The target was a DUF3168 domain-containing protein from an unclassified Cryobacterium: MESGWPLRKHTTWLKSRIQSISTLASSTFVTTAPANTPLPYVLIHPSDGTDVSDRLAGPSAVQNPRWVIHSVGSTYDQCAWAAEQVKAVLIVAGLGVTPTITGERAGRVWYSVPQPVQTDDDVTPPLVFHTSECGFESTLTA

The starting antibody Fv, numbered sequentially along its heavy (H:) and light (L:) chains, was: VH: QVQLQESGPGLVAPSQSLSITCTVSGFSLTNYPVNWVRQPPGKGLEWLGMIQFSGNTYYNSALKSRLSISKDNSKSQVFLKMNSLHTDDTARYYCAREYLIALDYWGQGTTLTVSS VL: DIVLTQSPASLSASVGETVTITCRASGNIDLLLAWYQQKQGKSPQLLVYSAKVLADGVPSRFSGSGSGTQYSLKINSLQPEDFGSYYCQHYYGESLTFGGGTKLEIK

All structures and binding effects were predicted by computation, and none was measured experimentally.

## Step 1: H:L100Y

The first swap put tyrosine in place of H:Leu100 in CDR-H3, which lay against target Gln85 and hydrogen-bonded to it through the backbone. The variant ranked far worse than the starting design, which remained the incumbent. It could not be placed reliably on the target, perhaps because the ring needed more room than leucine had occupied.

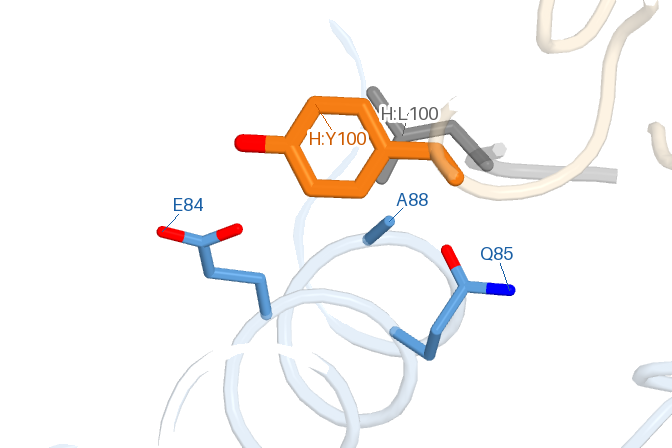
H:L100Y, with the old side chain in gray, the new one in orange, and target Glu84, Gln85 and Ala88 in blue. These views use one predicted model apiece and draw its polar contacts as dashes; some don't hold up in repeat predictions, and the text doesn't count them.

## Step 2: H:I101N

The neighbouring H:Ile101, in hydrophobic contact with target Ile21 and Val89, became asparagine. This swap was predicted to be strongly deleterious and was discarded. No dependable binding geometry emerged. In these surroundings, the amide presumably gave up nonpolar contact without finding compensating hydrogen bonds.

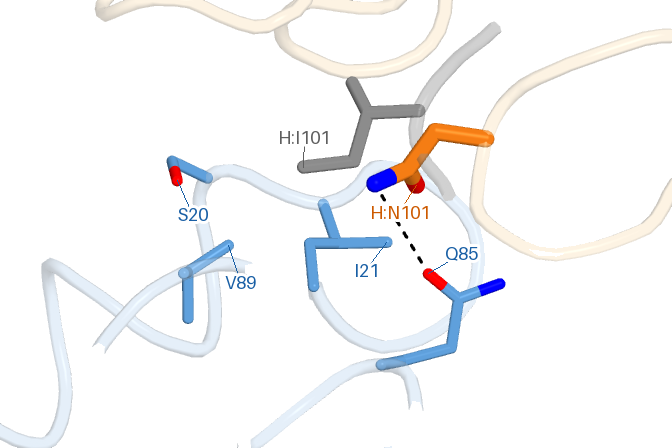
H:I101N beside target Ser20, Ile21, Gln85 and Val89.

## Step 3: L:Y91L

In CDR-L3, leucine replaced L:Tyr91, which rested against target Ser22 and hydrogen-bonded to it. The variant outperformed the incumbent in silico and took its place.

Leucine itself only grazed target Ser20. However, L:Tyr92 gained contact with target Gln19, and L:Glu94 formed a hydrogen bond to target Ser26, while H:Thr30 lost its backbone bond to target Gln78. The benefit therefore seemed indirect, with the smaller side chain perhaps letting the rest of the loop settle more favorably.

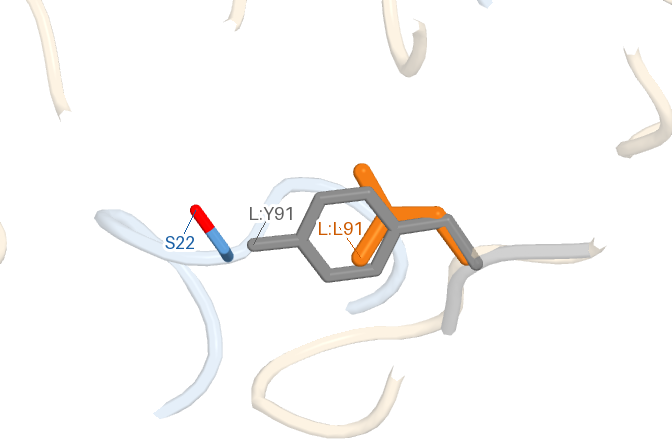
L:Y91L next to target Ser22.

## Step 4: L:Y92D

L:Tyr92, which contacted target Gln19 and Ser20 and hydrogen-bonded to the side chain and backbone of target Ser16, was changed to aspartate. The design ranked worse and was set aside. Aspartate kept only marginal contact with Ser20, and the contact of L:Leu32 with that serine disappeared, as did the bond from L:Glu94 to target Ser26. A short carboxylate probably could match neither the reach nor the broad surface of tyrosine.

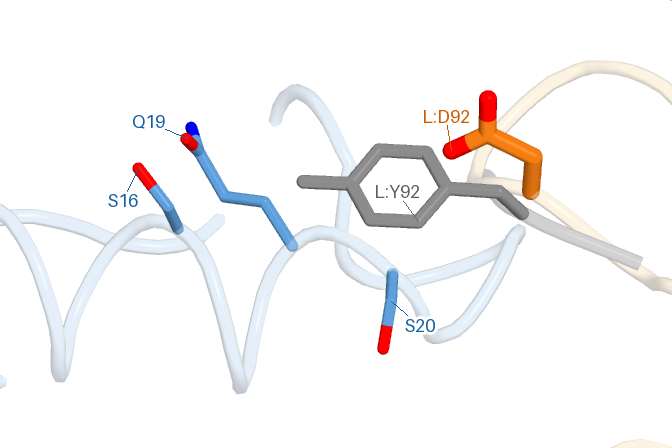
L:Y92D with target Ser16, Gln19 and Ser20.

## Step 5: H:Y99R

Arginine was introduced at H:Tyr99, a CDR-H3 residue that leaned against target Trp81 and Gln85 and hydrogen-bonded to target Glu84. The variant underperformed the incumbent in silico by a wide margin.

Arginine formed a salt bridge with Glu84 but lost the ring's packing. H:Thr30 and H:Asn31 gained contacts, whereas L:Leu32 and L:Tyr92 gave some up. Complementary charge was apparently a poor exchange for an aromatic surface against this target helix.

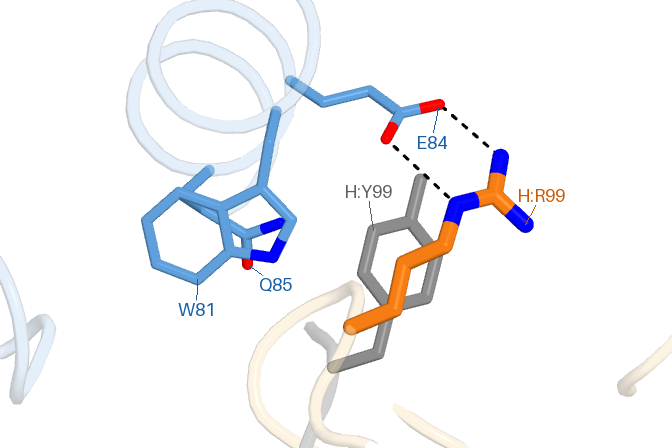
H:Y99R facing target Trp81, Glu84 and Gln85.

## Step 6: H:Y99M

The same tyrosine, with its contacts to target Trp81, Glu84 and Gln85, was next exchanged for methionine. The result ranked far worse, so tyrosine stayed. Methionine only brushed those residues. Together with the arginine result, this suggested that neither hydrophobicity nor a polar link sufficed alone, and that tyrosine suited the site by combining them in a rigid side chain.

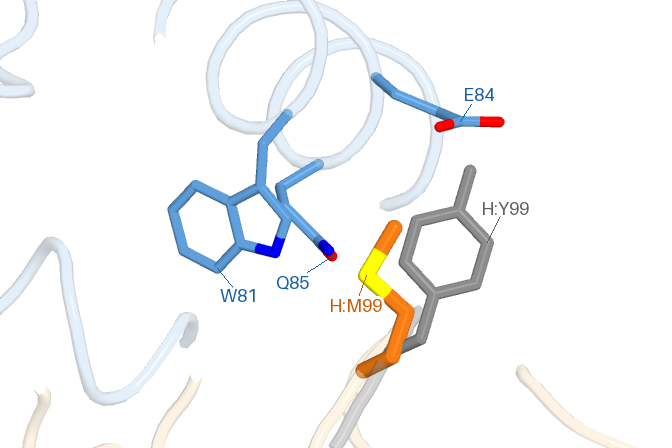
H:Y99M alongside target Trp81, Glu84 and Gln85.

## Step 7: H:M50Q

Glutamine replaced H:Met50, which sat against target Ser22 from CDR-H2. The swap was predicted to be neutral and was not carried forward. Glutamine, similar in length but more polar, made only faint contact with the serine, implying that close packing here contributed little.

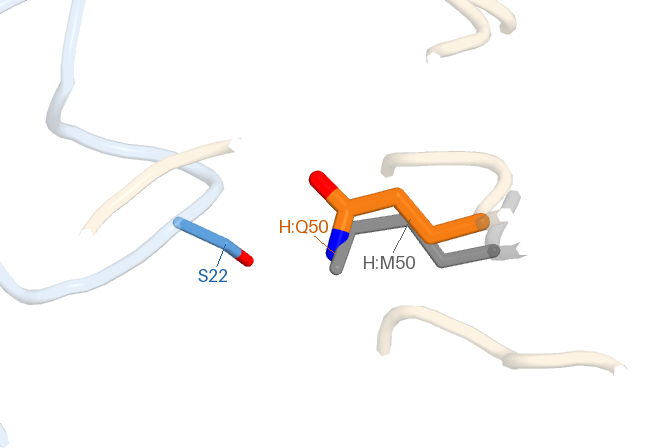
H:M50Q near target Ser22.

## Step 8: H:I101P

H:Ile101, still touching target Ile21 and Val89, was changed to proline. This variant ranked far below the incumbent. Its placement on the target was too uncertain for contacts to be read. Proline lacks a backbone NH and restricts the main chain, so it may have distorted CDR-H3.

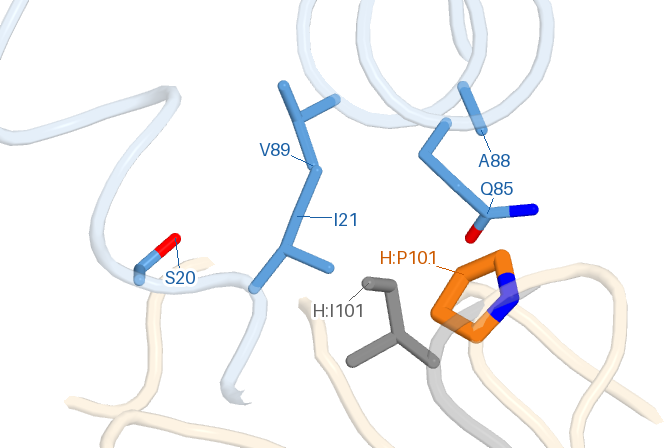
H:I101P among target Ser20, Ile21, Gln85, Ala88 and Val89.

## Step 9: L:G93H

Histidine was placed at L:Gly93 in CDR-L3, whose backbone hydrogen-bonded to that of target Ser20. The swap was predicted to be deleterious, and glycine was retained.

Histidine preserved that bond, added another to the backbone of target Gln19, and lay against Gln19 and target Ala25. Meanwhile, L:Tyr92 lost its contact with Gln19 and its bond to the target Ser16 backbone, and L:Glu94 lost contact with Ala25. The new side chain appeared to gain its interactions at its neighbours' expense.

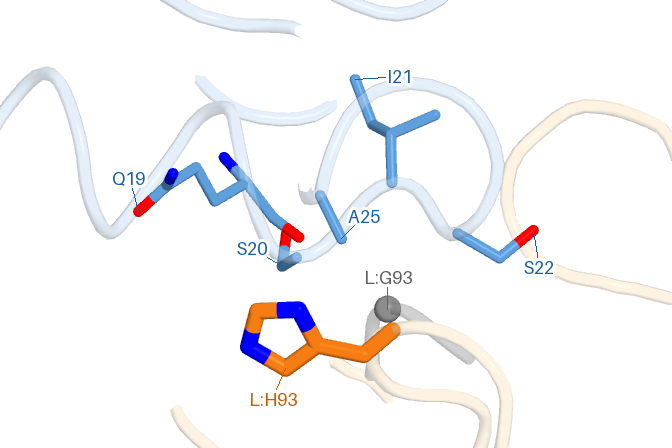
L:G93H with target Gln19, Ser20, Ile21, Ser22 and Ala25.

## Step 10: L:L31N

In CDR-L1, L:Leu31 made a nonpolar contact with target Val92 and was swapped for asparagine. The design underperformed heavily in silico and was dropped. No trustworthy arrangement of the complex was obtained. Because the valine side chain offers an amide no hydrogen-bonding partner, the loss of a hydrophobic anchor was a plausible cause.

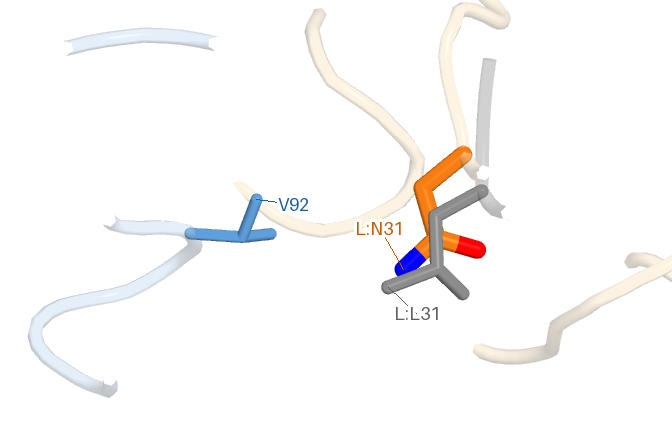
L:L31N opposite target Val92.

## Step 11: H:I101N

Asparagine again replaced H:Ile101, the partner of target Ile21 and Val89, this time in a design carrying L:Y91L. The variant ranked better and became the incumbent.

The binder shifted on the target, and H:Asn101 hydrogen-bonded to the backbone of target Ser20 and Ser22 while staying against Ile21. H:Leu100 gained packing with target Gln85 and Ala88, and H:Pro33 moved from target Trp81 to target Thr23. H:Met50 and H:Phe53 lost contact with target Ser22 and Pro40, respectively.

Only L:Y91L distinguished this variant from that of step 2, so the value of asparagine depended on the light chain. Removing the tyrosine from beside Ser22 may have opened room for the amide to reach the target backbone.

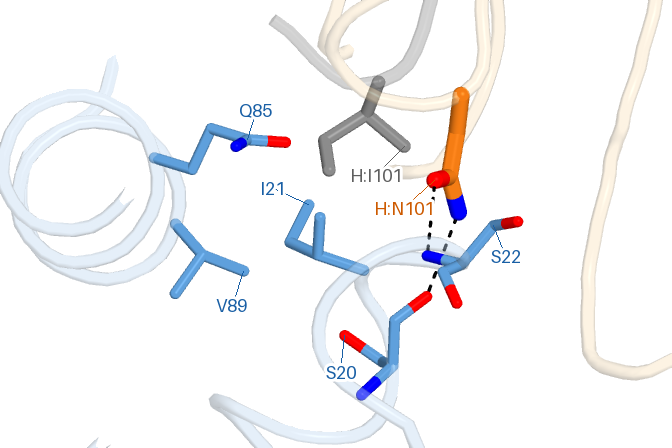
H:I101N amid target Ser20, Ile21, Ser22, Gln85 and Val89.

## Step 12: L:V53M

L:Val53 in CDR-L2, which touched target Ala93, was lengthened to methionine. The design ranked about level with the incumbent, which was kept. Methionine reached target Val92 as well as Ala93, and L:Lys52 gained contact with both. The added contacts did not explain the unchanged ranking, although the cost of ordering a flexible side chain might have offset them.

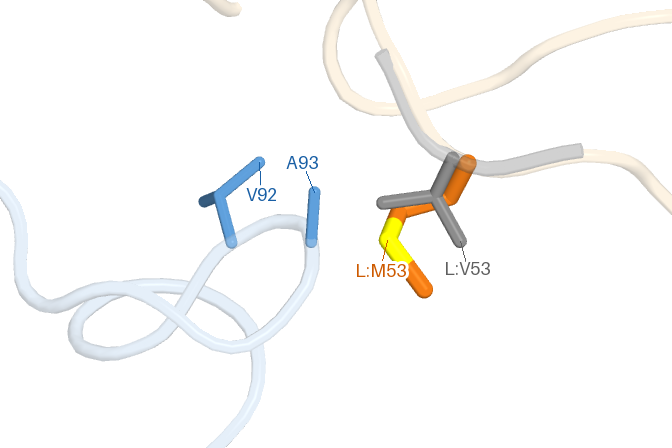
L:V53M beside target Val92 and Ala93.

## Step 13: L:L91F

Phenylalanine replaced L:Leu91, which by now made only glancing contact with target Ser22. The swap was predicted to be strongly deleterious, and leucine remained. The complex could not be modelled with confidence. As in step 2, an aromatic ring at this position was paired with H:Asn101, supporting the inference that the two competed for space near Ser22.

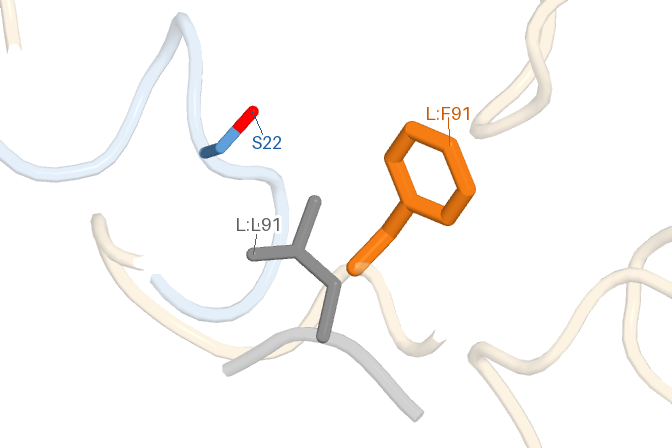
L:L91F next to target Ser22.

## Step 14: L:D30W

L:Asp30 in CDR-L1, whose backbone hydrogen-bonded to target Arg17, became tryptophan. The variant ranked far worse and was rejected. It yielded no reliable binding mode. Although a backbone bond can in principle survive a swap, the bulky indole may have disturbed the loop, and a negative charge near the arginine may also have mattered.

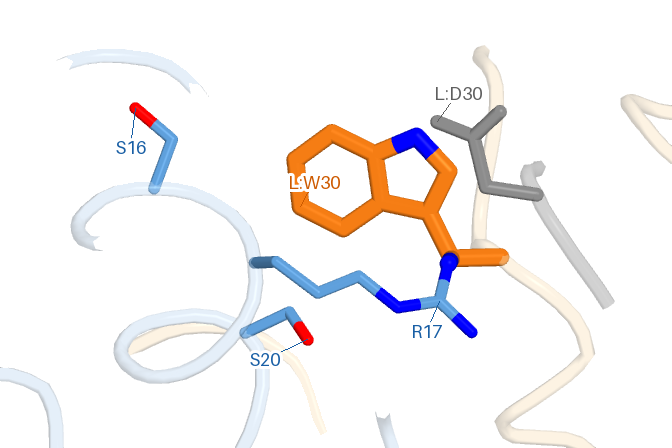
L:D30W with target Ser16, Arg17 and Ser20.

## Step 15: L:K52R

Arginine was substituted for L:Lys52, a CDR-L2 residue that skimmed target Val92 and Ala93. The predicted effect was neutral, leaving the incumbent in place. Arginine lay more closely against Val92 but brought its positive charge near target Arg108, so better packing and repulsion may have cancelled.

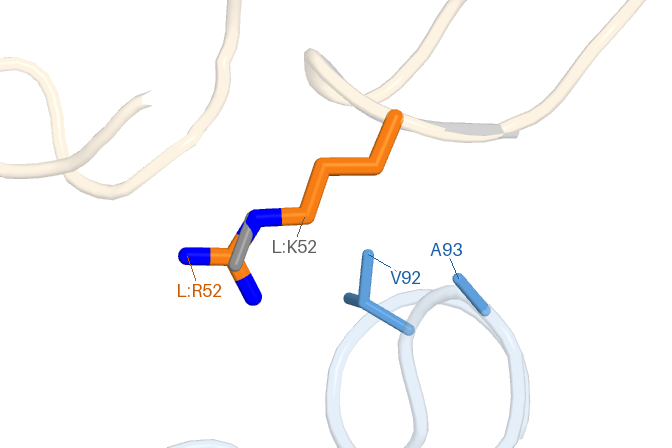
L:K52R near target Val92 and Ala93.

## Step 16: H:Q52T

In CDR-H2, H:Gln52, which hydrogen-bonded to target Ser22, was shortened to threonine. This design underperformed the incumbent in silico and was not adopted.

Threonine touched target Thr23 but no longer bonded to Ser22. H:Asn101 also lost its bond to the target Ser20 backbone, while H:Pro33 and H:Leu100 lost packing with target Thr23 and Ala88, respectively. Contacts regained by H:Met50, H:Phe53 and the H:Leu100 backbone evidently did not compensate. Glutamine's reach probably helped hold the surrounding hydrogen bonds in register.

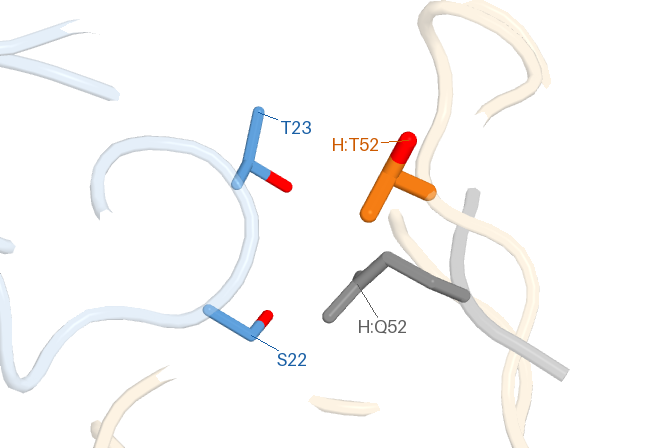
H:Q52T facing target Ser22 and Thr23.

## The resulting design and the target's preferences

The best design was that of step 11, which carried L:Y91L and H:I101N, ranked far better than the start and had a confidently predicted interface. Its sequence was: VH: QVQLQESGPGLVAPSQSLSITCTVSGFSLTNYPVNWVRQPPGKGLEWLGMIQFSGNTYYNSALKSRLSISKDNSKSQVFLKMNSLHTDDTARYYCAREYLNALDYWGQGTTLTVSS VL: DIVLTQSPASLSASVGETVTITCRASGNIDLLLAWYQQKQGKSPQLLVYSAKVLADGVPSRFSGSGSGTQYSLKINSLQPEDFGSYYCQHLYGESLTFGGGTKLEIK

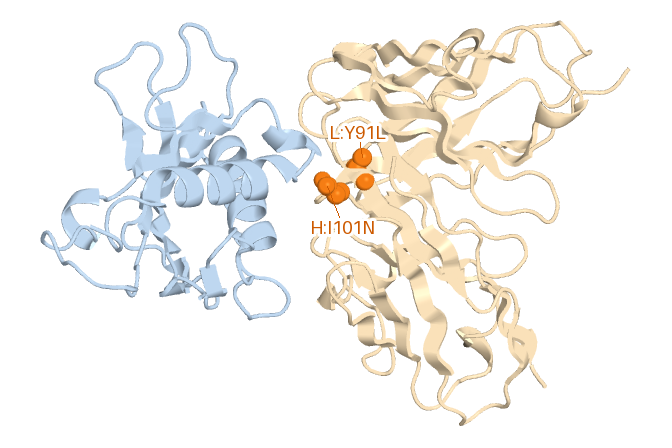
The whole final complex, with the target in pale blue, the binder in pale orange, and the side chains changed by L:Y91L and H:I101N as orange spheres.

Along the target stretch from Ser20 to Thr23, the predictions favored hydrogen-bonding side chains with enough reach and room. H:Gln52 and H:Glu98 bonded to Ser22, and H:Asn101 engaged the target backbone. That asparagine was favored only alongside the smaller, aliphatic L:Leu91, and not with tyrosine or phenylalanine there.

Around this polar centre, the favored contacts were largely aromatic or aliphatic. H:Tyr99 supplied a ring and a hydroxyl to target Gln85 and Glu84, H:Leu100 fitted against target Gln85 and Ala88, L:Leu31 covered target Val92, and L:Tyr92 lay over target Ser20. H:Tyr32 and H:Phe53 contacted target Trp81, although they, like H:Glu98, were never varied.

The predictions disfavored large rings in place of H:Leu100, L:Asp30 or L:Gly93, proline at H:101, flexible substitutes for H:Tyr99, and short polar replacements for L:Leu31, L:Tyr92 or H:Gln52. The swaps tried at H:Met50, L:Lys52 and L:Val53 were tolerated without gain. Overall, they favored side chains that suited their neighbours in the binder as well as the target over those that merely added contacts.